The target is the HTH-type transcriptional regulator CynR from Burkholderiaceae.

Target sequence: MSSVNLGISERRLRYFYETVSLGSIRAAADRCEVEPSVVSRQIQQLEAELGCKLLERRGRNVVPTEAADLVLDHCRDRWASEETLFTRLGELKGLQRGELRVVTGEGFVEEISNAISFEFCGRYPKINVTLEQVSGHEVVRMIAQHEAHIGIAYCAPKDSSVRVLKTQRAPVRLVAWPDHPLVKRKAHVTLKDVLPYPVALMQEPFGLRKILRAAEFAEKIELKPTLTTNSLASLKNHVRARRALTFMSERAVAKEVGAHELVTVRIANPVLEAAQIQLVVRAEGVASSALIQLQKTLSDMPLFG

Starting minibinder sequence: MSVAEEIRREKRKAAIRAAYRAYRRWRRRISGSESSSEEEIRRDQEEFASRLIAVVKQEPDPEELRRDIDEYLDS

Computed backbone of the complex, before any changes:
């Protein structure tokens, strides 16, 4: 007996999911082209069937309950499994089609894009590959919630829904302009030596900022940024303008170093030196042959080698 | 303080202790007090970094975290 026959209507689940996704019953009703009362009634019937409340009112909006999160997880798993089935059925017919979603933390987009373009897309020209930069926390969340298939993150948090395929050391370096005083002392530069200088930093949810925060605690200091951003390009521009120093991996700034615009300086700090990236996927489930090949393509990148 | 808060704080202290045990091993290896391979040095360094970063990811109160670390280092 299939679990899909537990008496739970697909229509009721869809209305519930849309309401949570859009934050209101009215928005879900507009999306689904029905009256708000239809959506409300279907959700109330779903709640009665399950014996628990799924939505709570917060002002003009609704928010999911803890029970609702279990139902949402079930929906995501079910619909992702169906997507995989259709992809694999297409593969049996010789159709290499579908969508693969790649998410990455900061600093690796160009290398991942190169691998996809030169090593994957030629073999799978009819697969739409989506590549998006997000915070490292979001990488794991999106994979766990079936919003992405594969990802790369600094210090990926542990999650039972996620499996690590590869781990690689990716030290965090100080980034400066070439004639900065600390460039001449790079062999003995500590994080304390950075304190007299303005710094530009990534925002708090990003893996680079978390790594740097831990390095600050290890040395009992606090860096106070003059620019905070979610853009590595903005950090690089600020350094190029000689306004501040910043921190990122050597690979994230390799192009600018090769062009002699910026330089990296090793910081004598065990946390920054030991920083790691991980290649992550869902822990369970059956993968299409295209996804397996993408996993191999990304695993074989020089980034991991 | 609630029981749940006390349990969280004790877990954080244990995590800090584990991180700083790895730090002390790393310090001994780089000081030359032990004969160590590059891999052993890197392993202890990585353990310290990952454990301390995991504590930071729990977003503890910064002053509490500093006190807990200082308390361990001073003991």
């Amino acid at each position: 007996m299939s679990s899909v026959n537990l008496g739970i209507s697909e229509r009721r689940l869809r209305y519930f999911y849309e309401t949570v996704s859009l934050g209101s019953i009215r928005a879900a009703a507009d999306r689904c082209e029905v009256e708000p009362s239809v959506v409300s009634r279907q959700i109330q019937q779903l709640e009665a069937e399950l014996g628990c409340k799924l939505l709570e009112r917060r002002g003009r909006n609704v928010v999911p309950t803890e029970a609702a999160d279990l139902v949402l997880d079930h929906c995501r798993d079910r619909w992702a499994s169906e997507e995989t089935l259709f992809t694999r059925l297409g593969e049996l017919k010789g159709l290499q089609r579908g969508e693969l979603r790649v998410v990455t933390g900061e600093g690796f987009v160009e290398e991942i894009s190169n691998a996809i373009s030169f090593e994957f897309c030629g073999r799978y020209p009819k697969i739409n590959v989506t590549l998006e930069q997000v915070s490292g926390h979001e990488v794991v969340r999106m994979i766990a919630q079936h919003e992405a298939h594969i990802g790369i993150a600094y210090c990926a948090p542990k999650d039972s829904s996620v499996r690590v395929l590869k781990t690689q050391r990716a030290p965090v370096r100080l980034v400066a302009w070439p004639d900065h005083p600390l460039v001449k002392r790079k062999a003995h530069v500590t994080l304390k030596d950075v304190l007299p200088y303005p710094v530009a930093l990534m925002q708090e949810p990003f893996g680079l900022r978390k790594i740097l925060r831990a390095a600050e605690f290890a040395e009992k200091i606090e860096l106070k940024p003059t620019l905070t951003t979610n853009s590595l390009a903005s950090l690089k521009n600020h350094v190029r303008a000689r306004r501040a120093l910043t921190f990122m991996s050597e690979r994230a700034v390799a192009k600018e170093v090769g062009a002699h615009e910026l330089v990296t300086v090793r910081i004598a700090n065990p946390v920054l030196e030991a920083a790691q990236i991980q290649l992550v996927v869902r822990a369970e489930g059956v993968a299409s042959s295209a996804l397996i090949q993408l996993q191999k393509t990304l695993s074989d990148m020089p980034l991991f080698g | 303080m609630s029981v749940a808060e006390e349990i969280r704080r004790e877990k954080r202290k244990a995590a800090i202790r584990a991180a700083y045990r790895a730090y002390r091993r790393w310090r001994r290896r780089i000081s030359g007090s032990e004969s160590s391979s590059e891999e052993e040095i890197r392993r202890d360094q990585e353990e310290f970094a990952s454990r301390l970063i995991a504590v930071v990811k729990q977003e503890p109160d910064p002053e509490e975290l500093r006190r807990d670390i200082d308390e361990y280092l001073d003991s």

All structures and outcomes described here are computed predictions, not experimental measurements.

## Variant 1: K57F

K57F, in helix 2 of the binder, scores far above the starting design. The lysine lies against target C155 and hydrogen bonds to its backbone, whereas the phenylalanine meets target G136, H137 and K210. Binder A49 also gains contact with target A274, while binder E59 loses its salt bridge to target K210.

Why would giving up these polar interactions help? One plausible reason is that the substitution removes a positive charge from the neighborhood of another, target K210. This variant becomes the baseline.

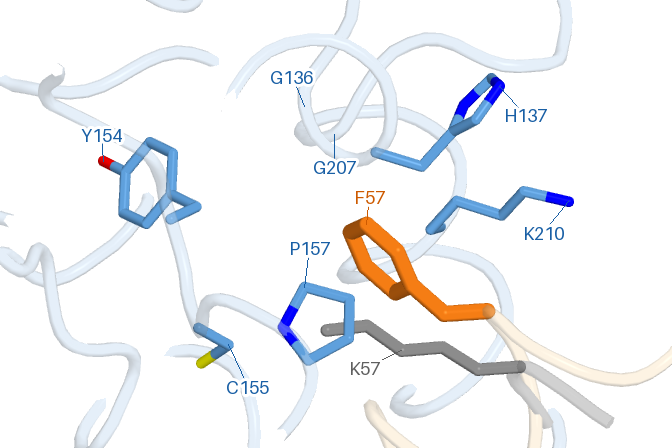
K57F near target G136, H137, C155 and K210, with the old side chain in gray, the new one in orange and target residues in blue. Only one of the repeated predictions is pictured each time, with dashes for its possible hydrogen bonds; the text counts only contacts that most of the models share.

## Variant 2: R66Y

With R66Y in helix 3, computed binding goes down sharply. The arginine rests against target F217 and forms a salt bridge with target E222, although it also sits near the like charge of target R213. Tyrosine keeps the F217 contact and removes that repulsion, but cannot form the salt bridge. The charge pair appears to be worth more than the repulsion costs, and R66 stays.

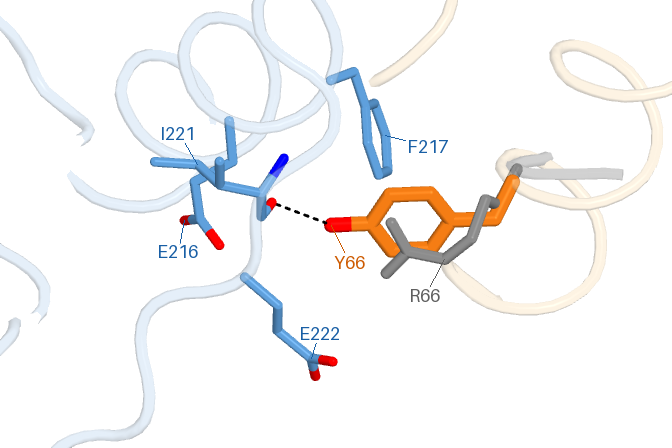
R66Y with target E216, F217, I221 and E222.

## Variant 3: Q45F

The helix 2 substitution Q45F comes out far behind the baseline in the prediction. Glutamine hydrogen bonds to target R169 while fitting against target P270 and A274. The variant cannot be placed reliably on the target, so there are no new contacts to interpret. A bulky ring unable to make that hydrogen bond is probably a poor match for the site, and Q45 is kept.

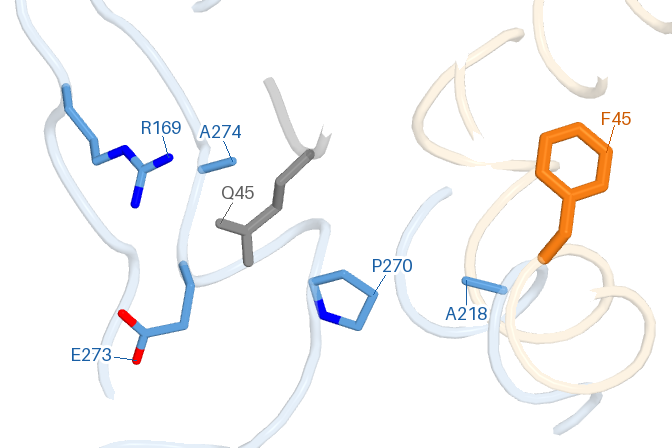
Q45F laid onto the baseline's pose, near target R169, P270 and A274.

## Variant 4: F57E

F57E scores about level with the baseline. In place of the ring's contacts with target G136, H137 and K210, glutamate lies against target P157 and K210 and forms a salt bridge with the latter.

Since an acidic side chain does as well as an aromatic one, the earlier gain probably owes more to removing lysine than to adding a ring. The baseline keeps F57.

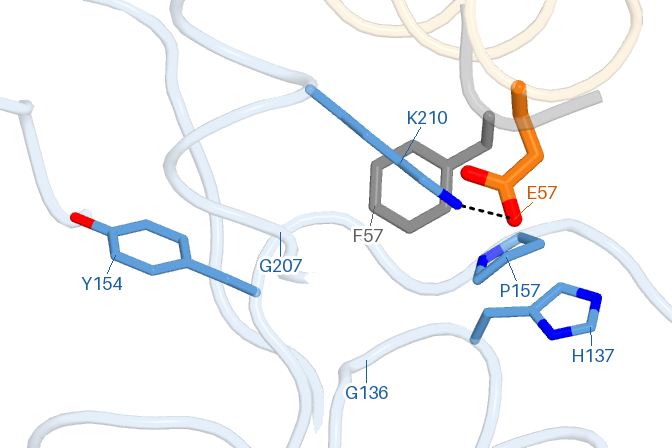
F57E among target G136, H137, P157 and K210.

## Variant 5: I69L

I69L, in helix 3, is predicted to impair binding and is not carried forward. Both side chains sit against target F217, so the contacts do not explain the drop. Isoleucine branches closer to the backbone than leucine, and that shape may fit the aromatic ring better.

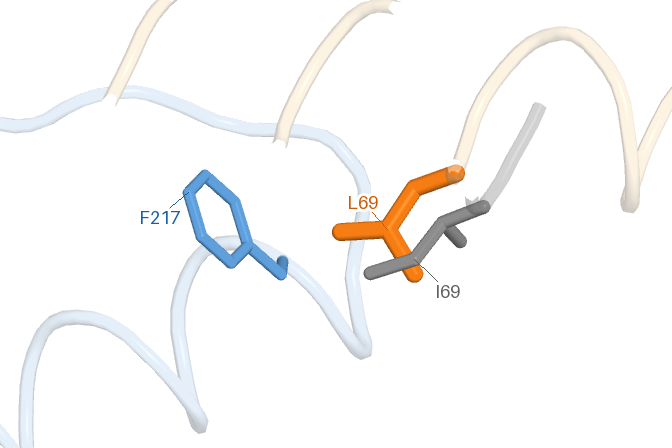
I69L beside target F217.

## Variant 6: D70N

Computed binding is essentially unchanged by D70N in helix 3. In this baseline the aspartate only grazes target K220, and asparagine does the same. Elsewhere, binder F57 picks up target P157 and binder E46 loses target Q276. The negative charge at position 70 seems to contribute little, but D70 remains in the baseline.

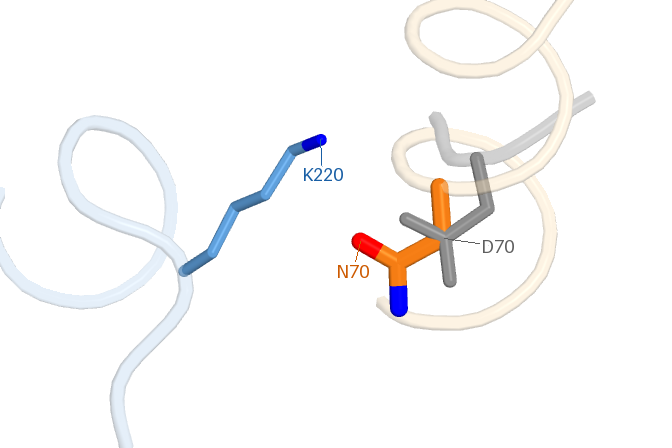
D70N beside target K220.

## Variant 7: Y20V

Y20V, in helix 1, makes a poorer predicted binder and is dropped. Tyrosine lightly brushes target F217 and A218, while the shorter valine has no consistent contact with the target.

The losses extend to helix 2: binder Q45 gives up its hydrogen bond to target R169, and binder E46 and A49 lose touch with target Q276 and A274, respectively. This suggests that a large side chain at position 20 helps hold the neighboring helix in place.

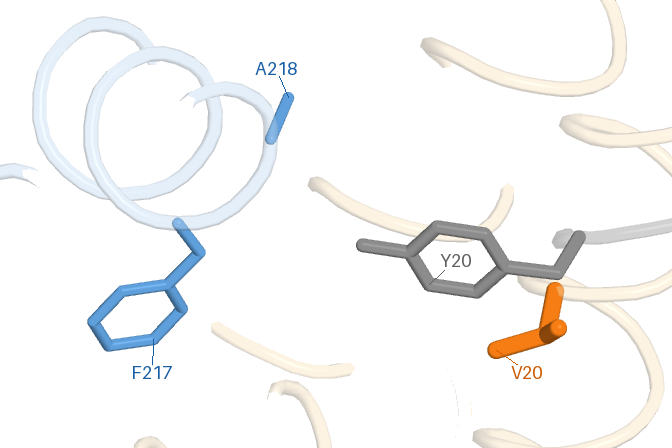
Y20V near target F217 and A218.

## Variant 8: Q45I

Q45I scores far below the baseline. Isoleucine still reaches target P270, but lacks glutamine's hydrogen bond to target R169 and its contact with target A274. Binder W26 and F48 also come away from P270, and a restored salt bridge between binder E59 and target K210 does not make up the difference.

With both aromatic and aliphatic replacements faring badly, the likely requirement is glutamine's slender shape and polar tip. Q45 stays.

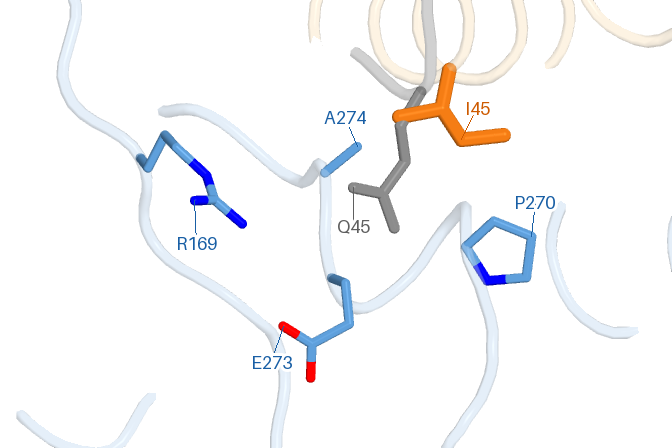
Q45I with target R169, P270, E273 and A274.

## Variant 9: F57L

F57L comes out roughly even in the prediction. Leucine keeps the contact with target K210 and exchanges target G136 and H137 for P157. The ring's contacts therefore look replaceable, which fits the idea that this site mainly disfavors a positive charge. F57 is retained.

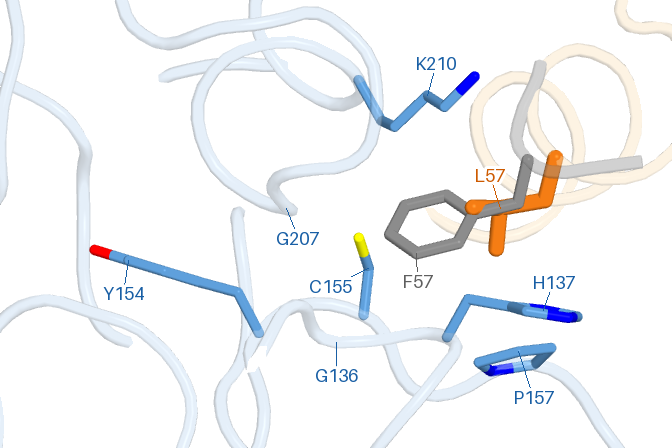
F57L among target G136, H137, P157 and K210.

## Variant 10: P62Q

P62Q, near the start of helix 3, is predicted to improve binding and joins the baseline. Proline makes only glancing contact with target F217, and glutamine extends that light touch to target K210 and R213. Binder R42 gains a hydrogen bond involving the backbone with target R169, and binder F57 reaches target G207, while binder F48 and L52 lose target A218.

A flexible polar side chain may suit this charged edge. Its direct contacts are faint, though, so a small shift in how the binder sits could also account for the gain.

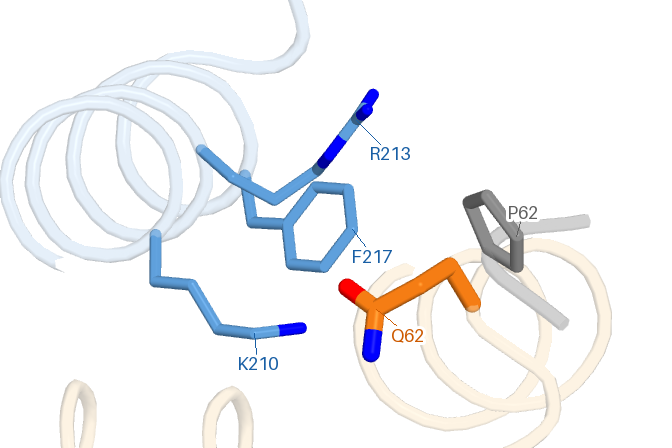
P62Q near target K210, R213 and F217.

## Variant 11: Y20F

Computed binding goes up with Y20F, which is carried forward alongside K57F and P62Q. Tyrosine skims target F217 and A218, phenylalanine skims only A218, and binder F57 loses its contact with target G207. Nothing in these contacts explains the improvement. Taken with Y20V, the result suggests that the ring is useful, while the hydroxyl may be awkward to accommodate beside a nonpolar patch.

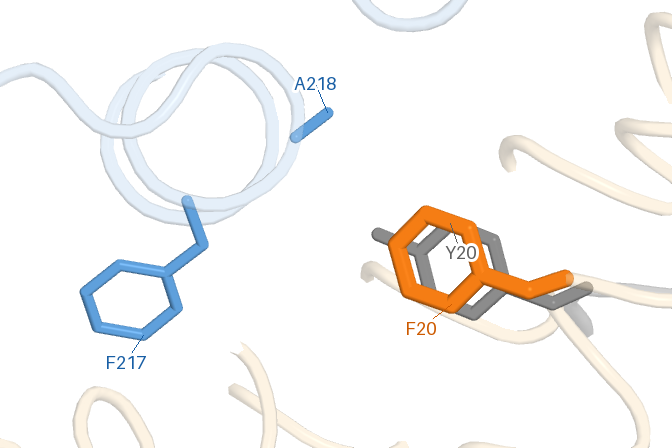
Y20F near target F217 and A218.

## Variant 12: V56M

V56M, in helix 2, scores below the updated baseline. Methionine contacts the same target residues as valine: K210, R213, A214 and F217. The longer chain thus finds no new partner, and it may crowd the site or lose more freedom of movement on binding. The compact V56 stays.

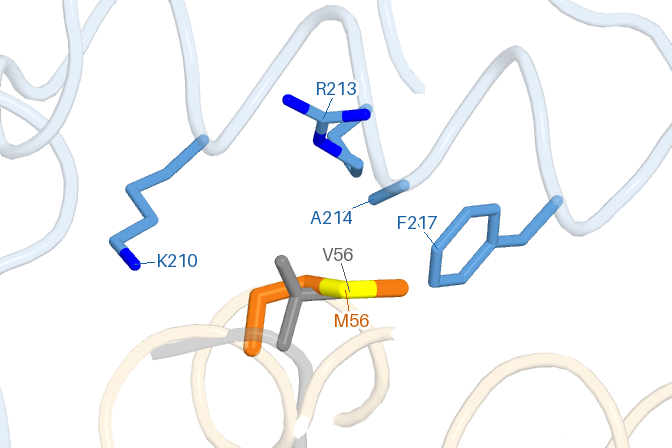
V56M with target K210, R213, A214 and F217.

## Variant 13: L52N

L52N, also in helix 2, gives a far poorer predicted binder and is set aside. Leucine covers target A214, whereas the variant's position on the target is too uncertain to assign contacts. A shorter, polar amide presumably covers this nonpolar surface poorly and is costly to bury without hydrogen bond partners.

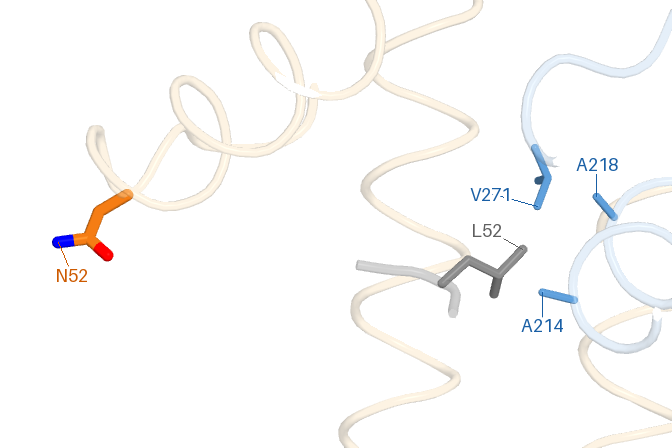
L52N laid onto the baseline's pose, near target A214, A218 and V271.

## Variant 14: V56D

V56D falls far behind in the prediction, so valine is kept. Target K210 and R213 might look like good partners for an acid, yet aspartate holds no stable contact with them or with valine's other neighbors, target A214 and F217. Binder F57 also shifts from K210 to R213 and A214.

Lysine and arginine have long hydrocarbon stems, so this site probably presents a mostly nonpolar surface despite the nearby charges.

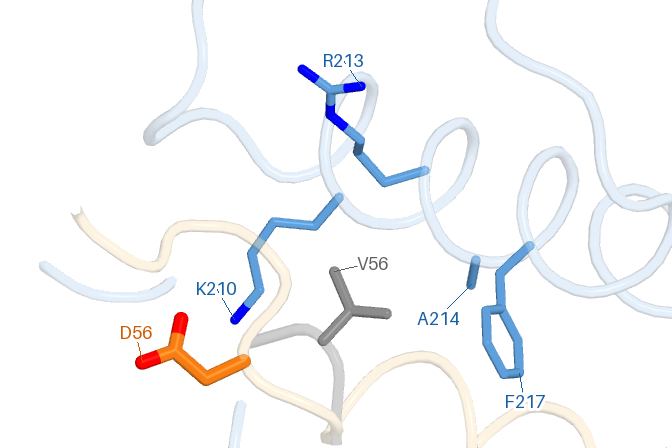
V56D with target K210, R213, A214 and F217.

## Variant 15: F57L

F57L, now in a baseline carrying P62Q and Y20F, again leaves computed binding about the same. Phenylalanine here leans on target K210, and leucine keeps that contact while adding target P157. Binder L52 also regains target A218. The additional contacts bring no clear benefit, and F57 stays.

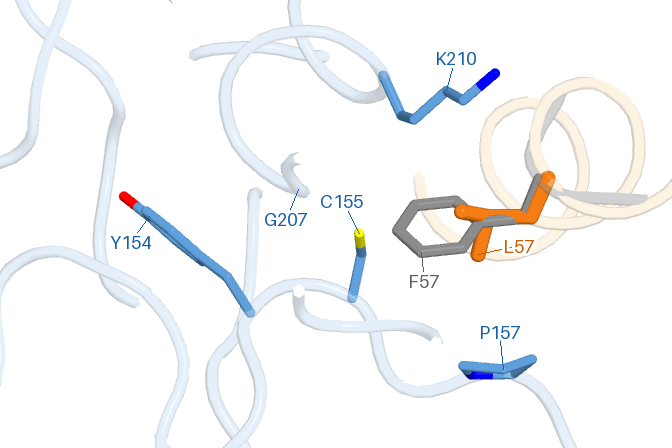
F57L near target Y154, C155, P157, G207 and K210.

## What the predictions favor

The best design overall combines Y20F, K57F and P62Q. It scores far above the start, and its interface is modelled with confidence.

Final sequence: MSVAEEIRREKRKAAIRAAFRAYRRWRRRISGSESSSEEEIRRDQEEFASRLIAVVFQEPDQEELRRDIDEYLDS

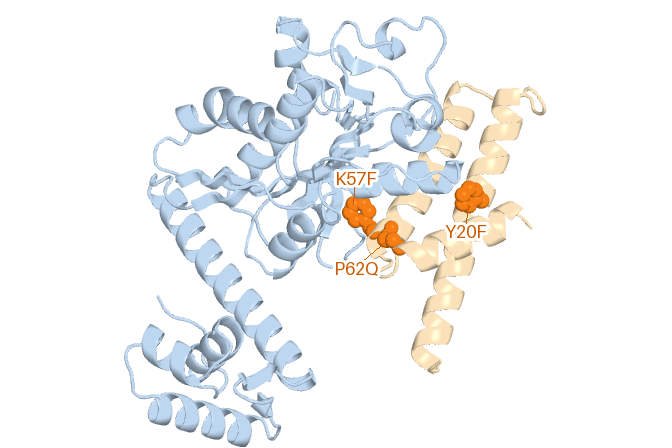
The final complex, with the target in pale blue, the binder in pale orange and side chains that differ from the start as orange spheres.

The predictions favor a hydrophobic face on binder helix 2, with leucine at 52 over target A214 and compact valine at 56 against A214 and F217. Binder F48, A49 and I53 extend this face over target V271, and binder W26 meets target P270, although none of these is varied. On helix 3, binder L65 and I69 cover target F217, with isoleucine preferred to leucine at 69.

Around this core, the favored polar partners are binder Q45 for target R169 and binder R66 near target E222. At the binder's edges, phenylalanine suits position 20 and glutamine suits 62, while position 57 accepts phenylalanine, leucine or glutamate.

The choices to avoid in the binder are lysine at 57, hydrophobic replacements at 45, tyrosine at 66, valine at 20, methionine at 56, and short polar or acidic side chains in the core at 52 and 56.